Fitting a minibinder to an XRE family regulator

The site on this bacterial XRE family transcriptional regulator mixes oily side chains with exposed backbone and charged glutamates. A binder has to cover the greasy parts while giving the polar groups something in return for the water they lose.

The target sequence: MITKEFGQRIKILRNGLGISQEKFALSIDMDRTYYASVESGKRNISIKNIEKIANGLGITLEELFKGL

The starting minibinder, 91 residues long: SFLEKFLGKDNYEEVKRRFKVMMSVLEPEQAEKLKRYFSEEAGKELSEDELFEKVLEKFIKENPGRAKSFSEFLNDFLTFVVKLIEEIDNQ

Modelled complex:
């Protein structure tokens, strides 16, 4: 449940940057299939990958989890 | 609690909510390592609320500086949790 809301927030933020899922995953050195699973809410995420996503989106952890 | 009085009720509940959300999206193995670390230190298995309070207490004690806003405080706390989990993972 919460992983789907988290994945949806990441997807919305990425779309706001205008970057494809594939290009974004590549830019943060993350496996495309792993990243897609995170956005779809199909998996939990490692702490290192949370950091990679926040850095790639150019936001703080506070901003990443806002509204969830 | 002391932490609730320190932060104010609304801020305390928001920090706790954000911590629980973060712990819920993490891989269960990493979340359990954090819980085990503090439970072993306490000599008992901690509830989610007890874990949150232990982690927040550690953050405040180790970071006595004062954030200029609640958003800055919350970000500093979440960053501390990330670094703490990484440290525990490397042990």
């Amino acid at each position: 449940m919460i992983t789907k809301e988290f994945g949806q927030r990441i997807k919305i933020l990425r779309n706001g940057l205008g970057i494809s899922q594939e290009k974004f995953a590549l830019s943060i050195d993350m496996d495309r299939t792993y990243y897609a699973s995170v956005e779809s809410g199909k998996r939990n995420i490692s702490i290192k990958n949370i950091e990679k996503i926040a850095n790639g989106l150019g936001i703080t952890l506070e901003e990443l989890f806002k509204g969830l | 609690s002391f932490l609730e009085k320190f932060l104010g009720k609304d801020n305390y509940e928001e920090v706790k909510r954000r911590f629980k959300v973060m712990m819920s999206v993490l891989e269960p193995e990493q979340a359990e390592k954090l819980k085990r670390y503090f439970s072993e230190e306490a000599g008992k298995e901690l509830s989610e609320d007890e874990l949150f309070e232990k982690v927040l207490e550690k953050f405040i004690k180790e970071n006595p500086g004062r954030a200029k806003s609640f958003s800055e405080f919350l970000n500093d706390f979440l960053t501390f949790v990330v670094k703490l989990i990484e440290e525990i993972d490397n042990q």

All structures and binding effects here are model predictions, and experiments might show otherwise.

At the start, the binder's helix 2 lay against the target's Ile2, Phe6 and Phe65, the following loop ran along target residues Asn44 to Ile47, and helix 5 covered the target's Ile47, Leu61 and Glu62. A script made each variant from the current lead, the best design so far. Edited residues below are always the binder's, and the residues they touch are the target's.

The first variant changed Leu26 to Phe, Glu27 to Pro and Leu78 to Met. In the loop, Leu26 had touched Ser46 and Ile47, while Glu27 made a salt bridge with Arg43 and a backbone hydrogen bond with Ile45. Leu78, in helix 5, rested on Leu61. The variant scored far below the start. Phe26 reached Ile50 and Met78 reached Phe65, but both of those Glu27 bonds vanished. Proline has no backbone NH to donate, which probably contributed.

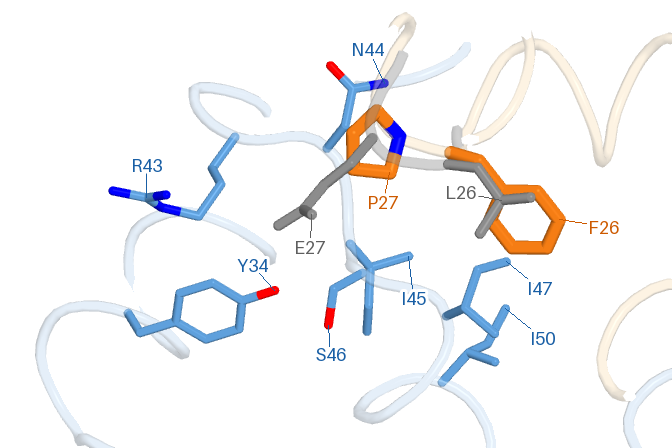
Glu27 to Pro and Leu26 to Phe near target Arg43, Ile45 and Ile47, with old side chains gray, new ones orange and target residues blue. The close-ups each come from a single predicted structure, whose polar contacts are dashed; the text counts only contacts that most of the models share.

Next came Leu78 to Arg and Ile85 to Val, at helix 5 positions that had covered Leu61 and Ile47 respectively. Predicted binding was far worse, and the binder could not be placed reliably. Burying a charge against leucine is the likelier culprit.

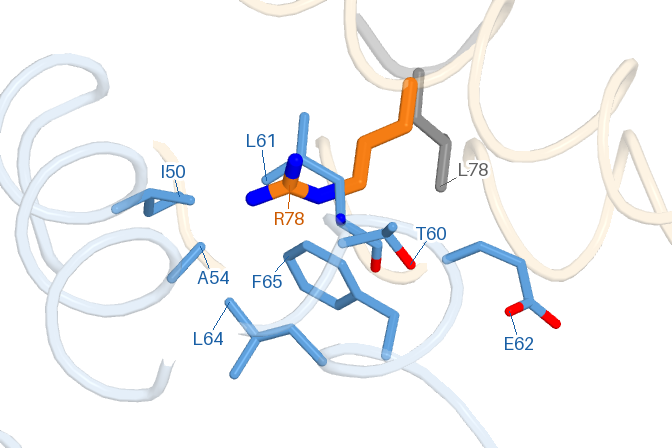
Leu78 to Arg, overlaid on the earlier pose near target Leu61 and Phe65.

Val21 to Ile enlarged a helix 2 residue nestled against Ile2, Phe65 and Leu68, while Glu27 to Lys reversed the charge beside Arg43. The pair scored below the current lead. Ile21 kept the same partners, so the lost salt bridge and a lysine near arginine seem the better explanation.

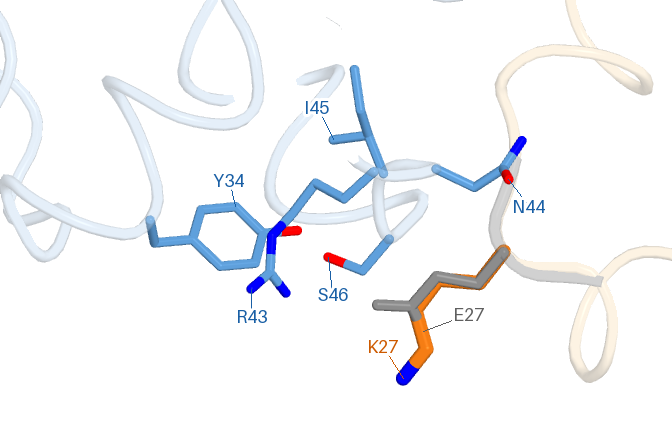
Glu27 to Lys near target Arg43 and Ile45.

Met22 to Lys replaced a helix 2 contact with Phe65, and Glu27 to Val replaced the partner of Arg43. These edits were predicted to destabilize the complex greatly. No dependable pose emerged, though lysine is plausibly a poor substitute on an oily patch.

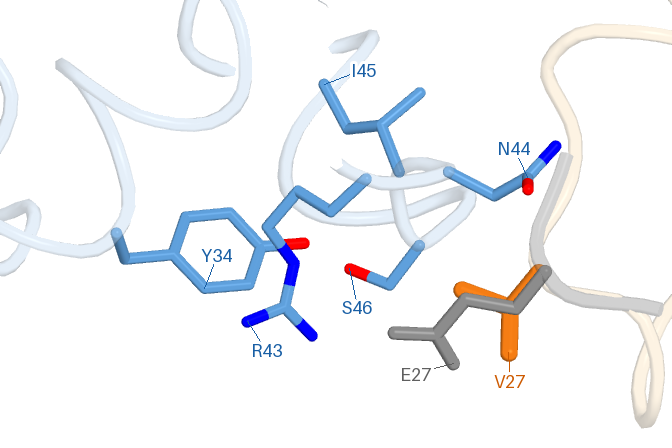
Glu27 to Val, overlaid on the earlier pose near target Arg43 and Ile45.

Val21 to Thr and Leu26 to Tyr added hydroxyls where the old residues had met Phe65 and Ile47 respectively. This variant scored far below the current lead, with its placement uncertain. Either polarity or the bulk of tyrosine may have disturbed the packing.

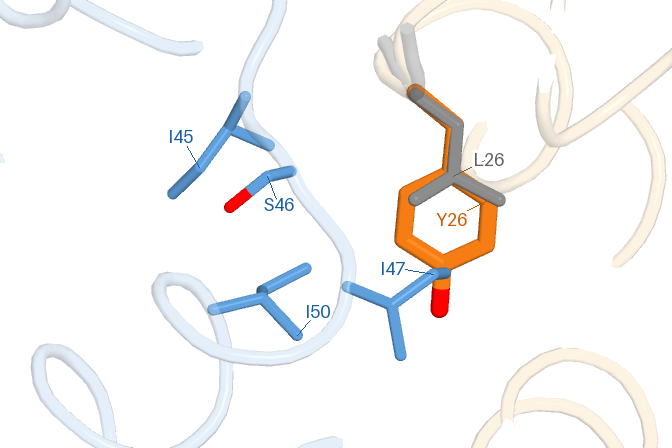
Leu26 to Tyr near target Ile47 and Ile50.

Another variant combined Val25 to Arg, Glu27 to Asp and Leu74 to Met. Val25 had sat among Ile2, Phe6 and Phe65, Glu27 beside Arg43, and Leu74 against Glu62. It was predicted to bind far worse and had no trustworthy pose. A long, charged arginine probably fitted badly in valine's hydrophobic niche.

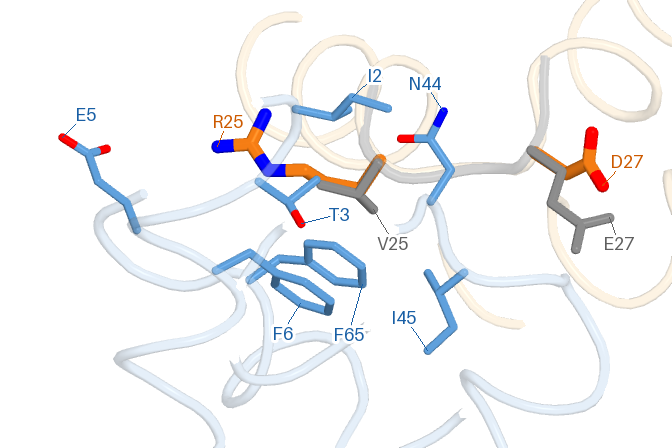
Val25 to Arg and Glu27 to Asp near target Phe6, Ile45 and Phe65.

Glu27 to Tyr, again beside Arg43, came with Asn75 to Ile and Val82 to Asn. In helix 5, Asn75 had hydrogen bonded to the backbone of Leu61 and Glu62, and Val82 had touched Ile47, Glu51 and Leu61. The result scored far below the current lead. Its geometry was unresolved, but swapping polar and oily character at those helix positions may have spoiled both.

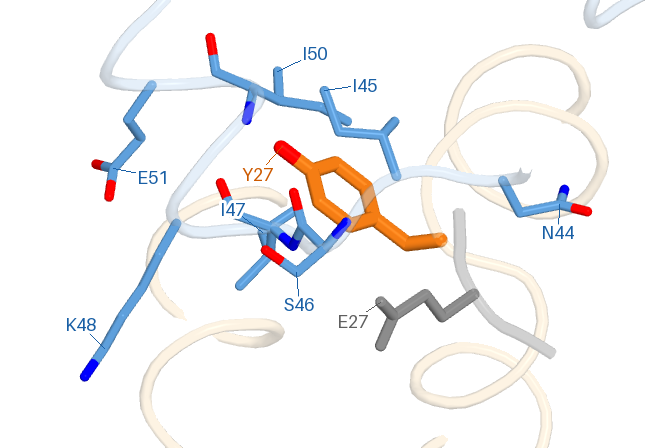
Glu27 to Tyr, overlaid on the earlier pose near target Asn44, Ile45 and Ser46.

Val25 to Thr, Pro28 to Ala and Lys83 to Arg altered residues touching the Phe6 patch, Asn44 and Glu51 respectively. Modelled binding was much worse. Arg83 preserved the salt bridge to Glu51, but Thr25 lost Ile2, Ala28 let go of Asn44, and the binder's Glu27 parted from Arg43. That suggests a looser fit around the loop.

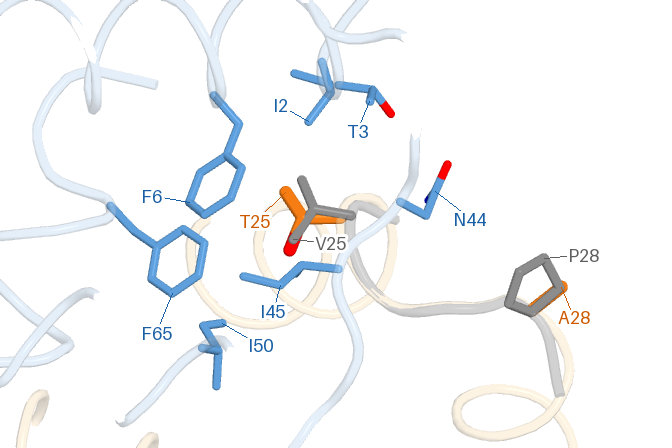
Val25 to Thr and Pro28 to Ala near target Ile2, Phe6 and Asn44.

Glu27 to Pro and Lys83 to Glu changed the salt bridge partners of Arg43 and Glu51. A large destabilization was predicted, without a reliable structure. Proline's missing NH and repulsion between glutamates could each have contributed.

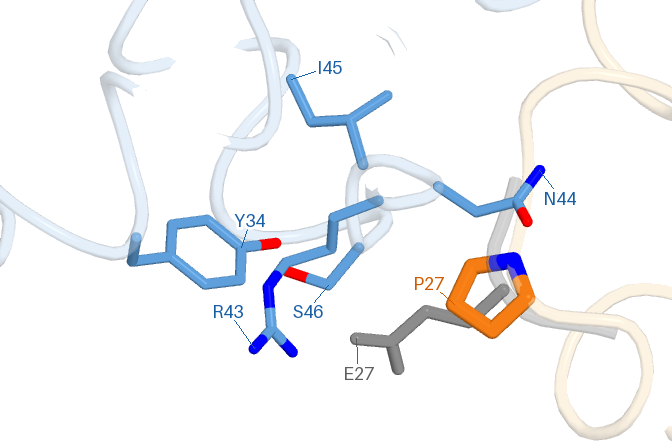
Glu27 to Pro near target Arg43 and Ile45.

Ser24 to Ala was paired with Thr79 to Asn. Ser24 had bonded to Asn44 through its backbone, and Thr79 only grazed Leu61. This variant scored above the starting design and became the current lead. The contacts stayed the same and do not explain the gain, although alanine may have steadied helix 2.

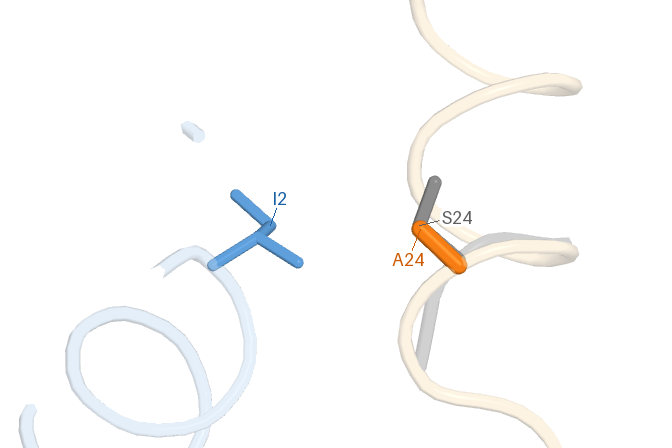
Ser24 to Ala near target Ile2.

On that background came Glu27 to Gln, Gln30 to Arg and Leu74 to Ile. Glu27 had paired with Arg43, Leu74 had touched Glu62, and Gln30, in helix 3, had lain against Ser46 and bonded to the backbone of Ile47. The variant was predicted to bind far worse. Ile74 kept its contact, but the salt bridge disappeared and Arg30 found no steady partner. Losing glutamine's hydrogen bond probably mattered.

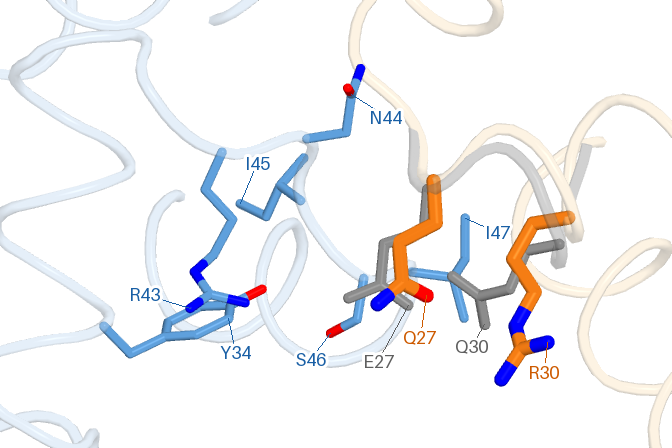
Glu27 to Gln and Gln30 to Arg near target Arg43, Ser46 and Ile47.

Val21 to Ala, Glu27 to Asp and Ile85 to Val shortened side chains that had touched the Phe65 patch, Arg43 and Ile47 respectively. Together they were predicted to stabilize the complex, and all were carried forward. Ala21 barely reached its neighbors, Asp27 kept only the backbone bond to Ile45, and Val85 still met Ile47. The binder's Ala24 now touched Ile2, so helix 2 may have settled differently. Evidently the Arg43 salt bridge was dispensable here.

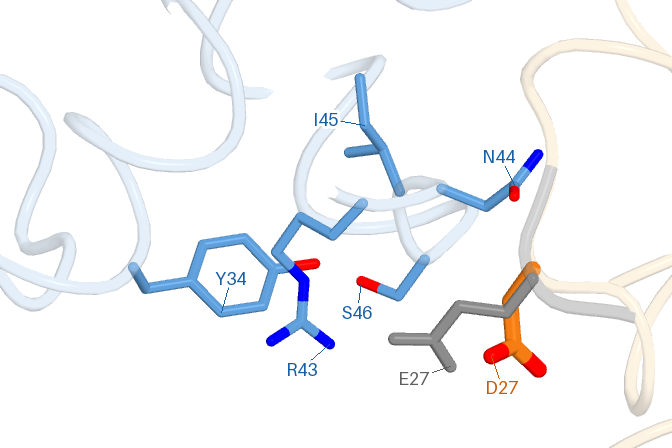
Glu27 to Asp near target Arg43 and Ile45.

Val25 to Ser and Asp27 to Tyr followed. Valine had contacted Ile2, Phe6, Ile45 and Phe65, and aspartate the backbone of Ile45. The pair scored far below the current lead. Tyr27 gained hydrogen bonds to Tyr34 and Arg43, but Ser25 retained only backbone bonds. The lost hydrophobic packing likely outweighed the additions.

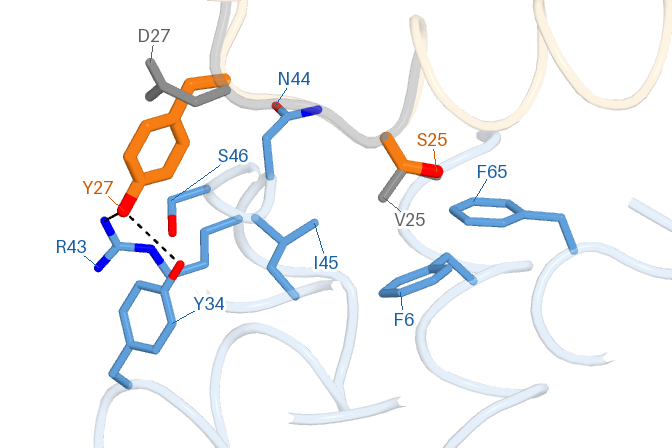
Val25 to Ser and Asp27 to Tyr near target Phe6, Tyr34, Arg43 and Phe65.

Arg18 to Ala removed a helix 2 side chain that formed a salt bridge with Glu62 and touched Phe65 and Lys66, while Asn75 to Asp changed the residue bonded to the backbone of Leu61 and Glu62. Predicted binding improved, making this the current lead. Ala18 only brushed Phe65, Asp75 kept the bonds, and the binder's Glu14 and Arg17 gained a salt bridge to Lys66 and a hydrogen bond to Gly67 respectively. Those new contacts may have repaid the loss of arginine.

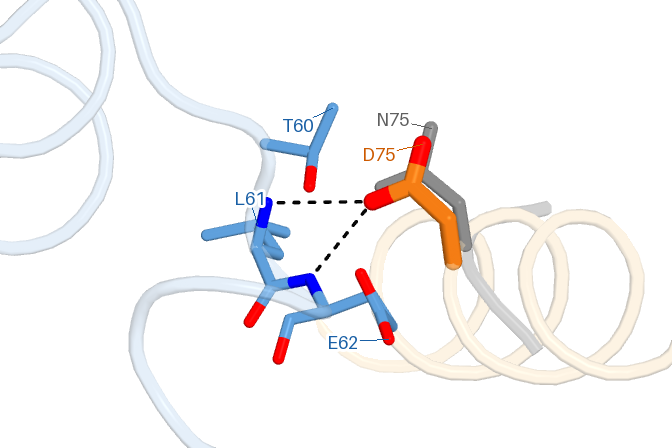
Asn75 to Asp near target Thr60, Leu61 and Glu62.

Glu32 to Lys, Ser71 to Pro and Lys83 to Arg lay at the margins. Ser71 skimmed Glu62 and Lys66, and the others had no steady partner in the current lead. The variant scored about the same and was not kept. Pro71 met Glu62 and Arg83 paired with Glu51, perhaps offset by the binder's Glu14 losing Lys66.

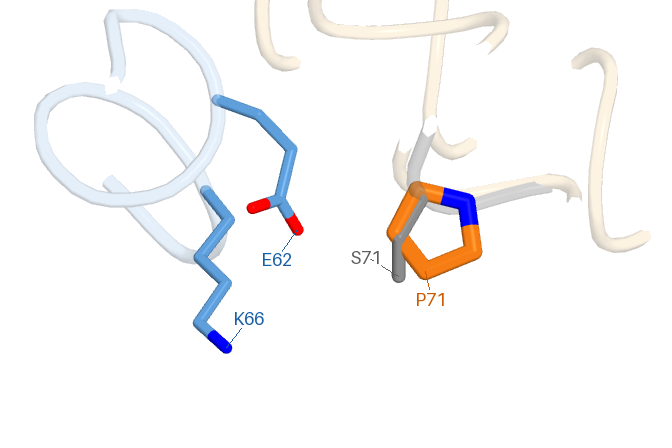
Ser71 to Pro near target Glu62 and Lys66.

Glu14 to Tyr, Val25 to Tyr and Glu86 to Met replaced, in turn, the partner of Lys66, the valine on Phe6, and an acid close to Glu51. The complex was predicted to be much less stable. Met86 gained packing on Ile47, Lys48 and Glu51, but Tyr14 could not keep the salt bridge. Tyr25 traded its packing on Ile45 and Phe65 for Thr3, suggesting that the ring was too large for the niche.

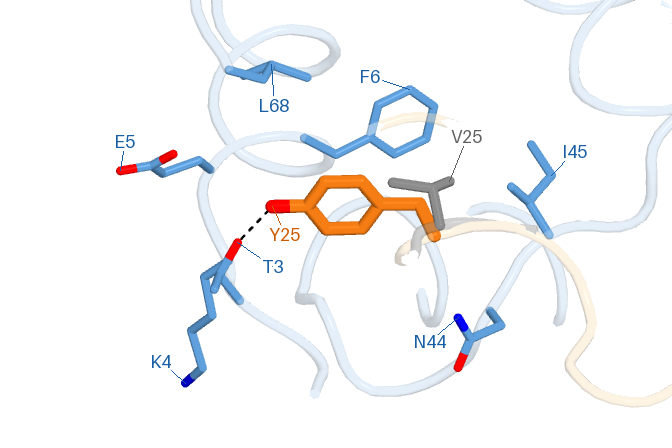
Val25 to Tyr near target Thr3, Phe6 and Ile45.

Asp75 to Asn restored the original residue at the backbone of Leu61 and Glu62, and Glu86 to Gln neutralized the acid beside Glu51. Predicted binding was essentially unchanged, so the current lead stayed. Asn75 held the same bonds, while Gln86 bonded to Glu51 and touched Ile47. Unless the edits cancelled, hydrogen bonding seems to have mattered more than charge at position 75.

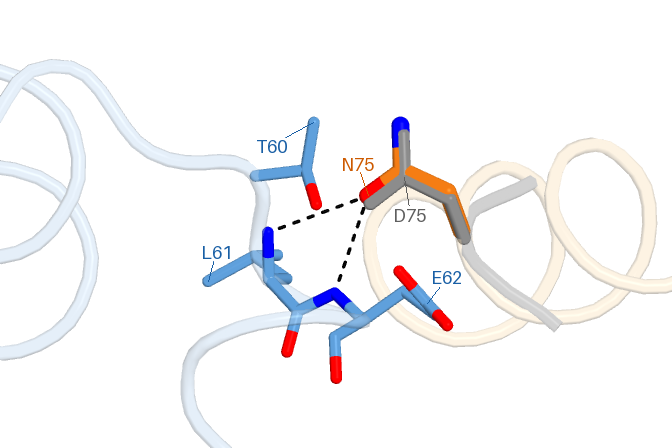
Asp75 to Asn near target Thr60, Leu61 and Glu62.

The best design overall carried Arg18 to Ala, Val21 to Ala, Ser24 to Ala, Glu27 to Asp, Asn75 to Asp, Thr79 to Asn and Ile85 to Val. It scored far above the start, with a confidently predicted interface.

Its sequence: SFLEKFLGKDNYEEVKRAFKAMMAVLDPEQAEKLKRYFSEEAGKELSEDELFEKVLEKFIKENPGRAKSFSEFLDDFLNFVVKLVEEIDNQ

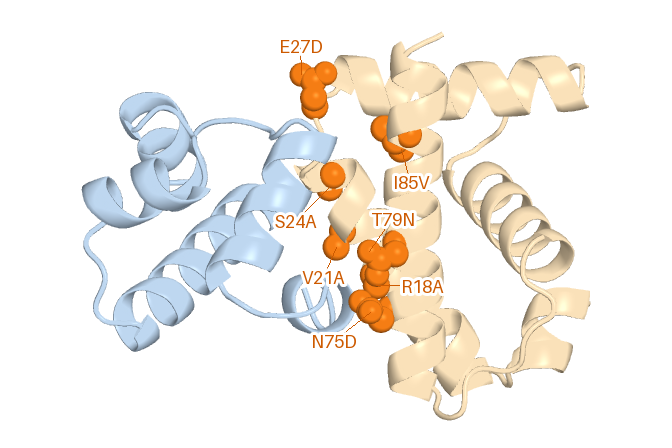
The final complex, with the target pale blue, the binder pale orange and side chains that differ from the start as orange spheres.

The predictions favor a binder with compact hydrophobic side chains on the target's oily patches: Val25 against Phe6, Ile45 and Phe65, Met22 on Phe65, Leu78 on Leu61, and Leu26, Val82 and Val85 around Ile47. They also favor hydrogen bonds to the target's backbone, from the binder's main chain at positions 25 and 27, from Gln30, and from Asp or Asn at 75. Alanine suited binder positions 18, 21 and 24, and salt bridges to the target's Arg43 and Glu62 were optional.

Because edits always came in groups, lessons about single positions remain inferences. The predictions argue against polar or bulky residues at binder position 25, aromatic rings at 26, proline or lysine at 27, arginine at 30, and charged or polar side chains at 22, 78 and 82.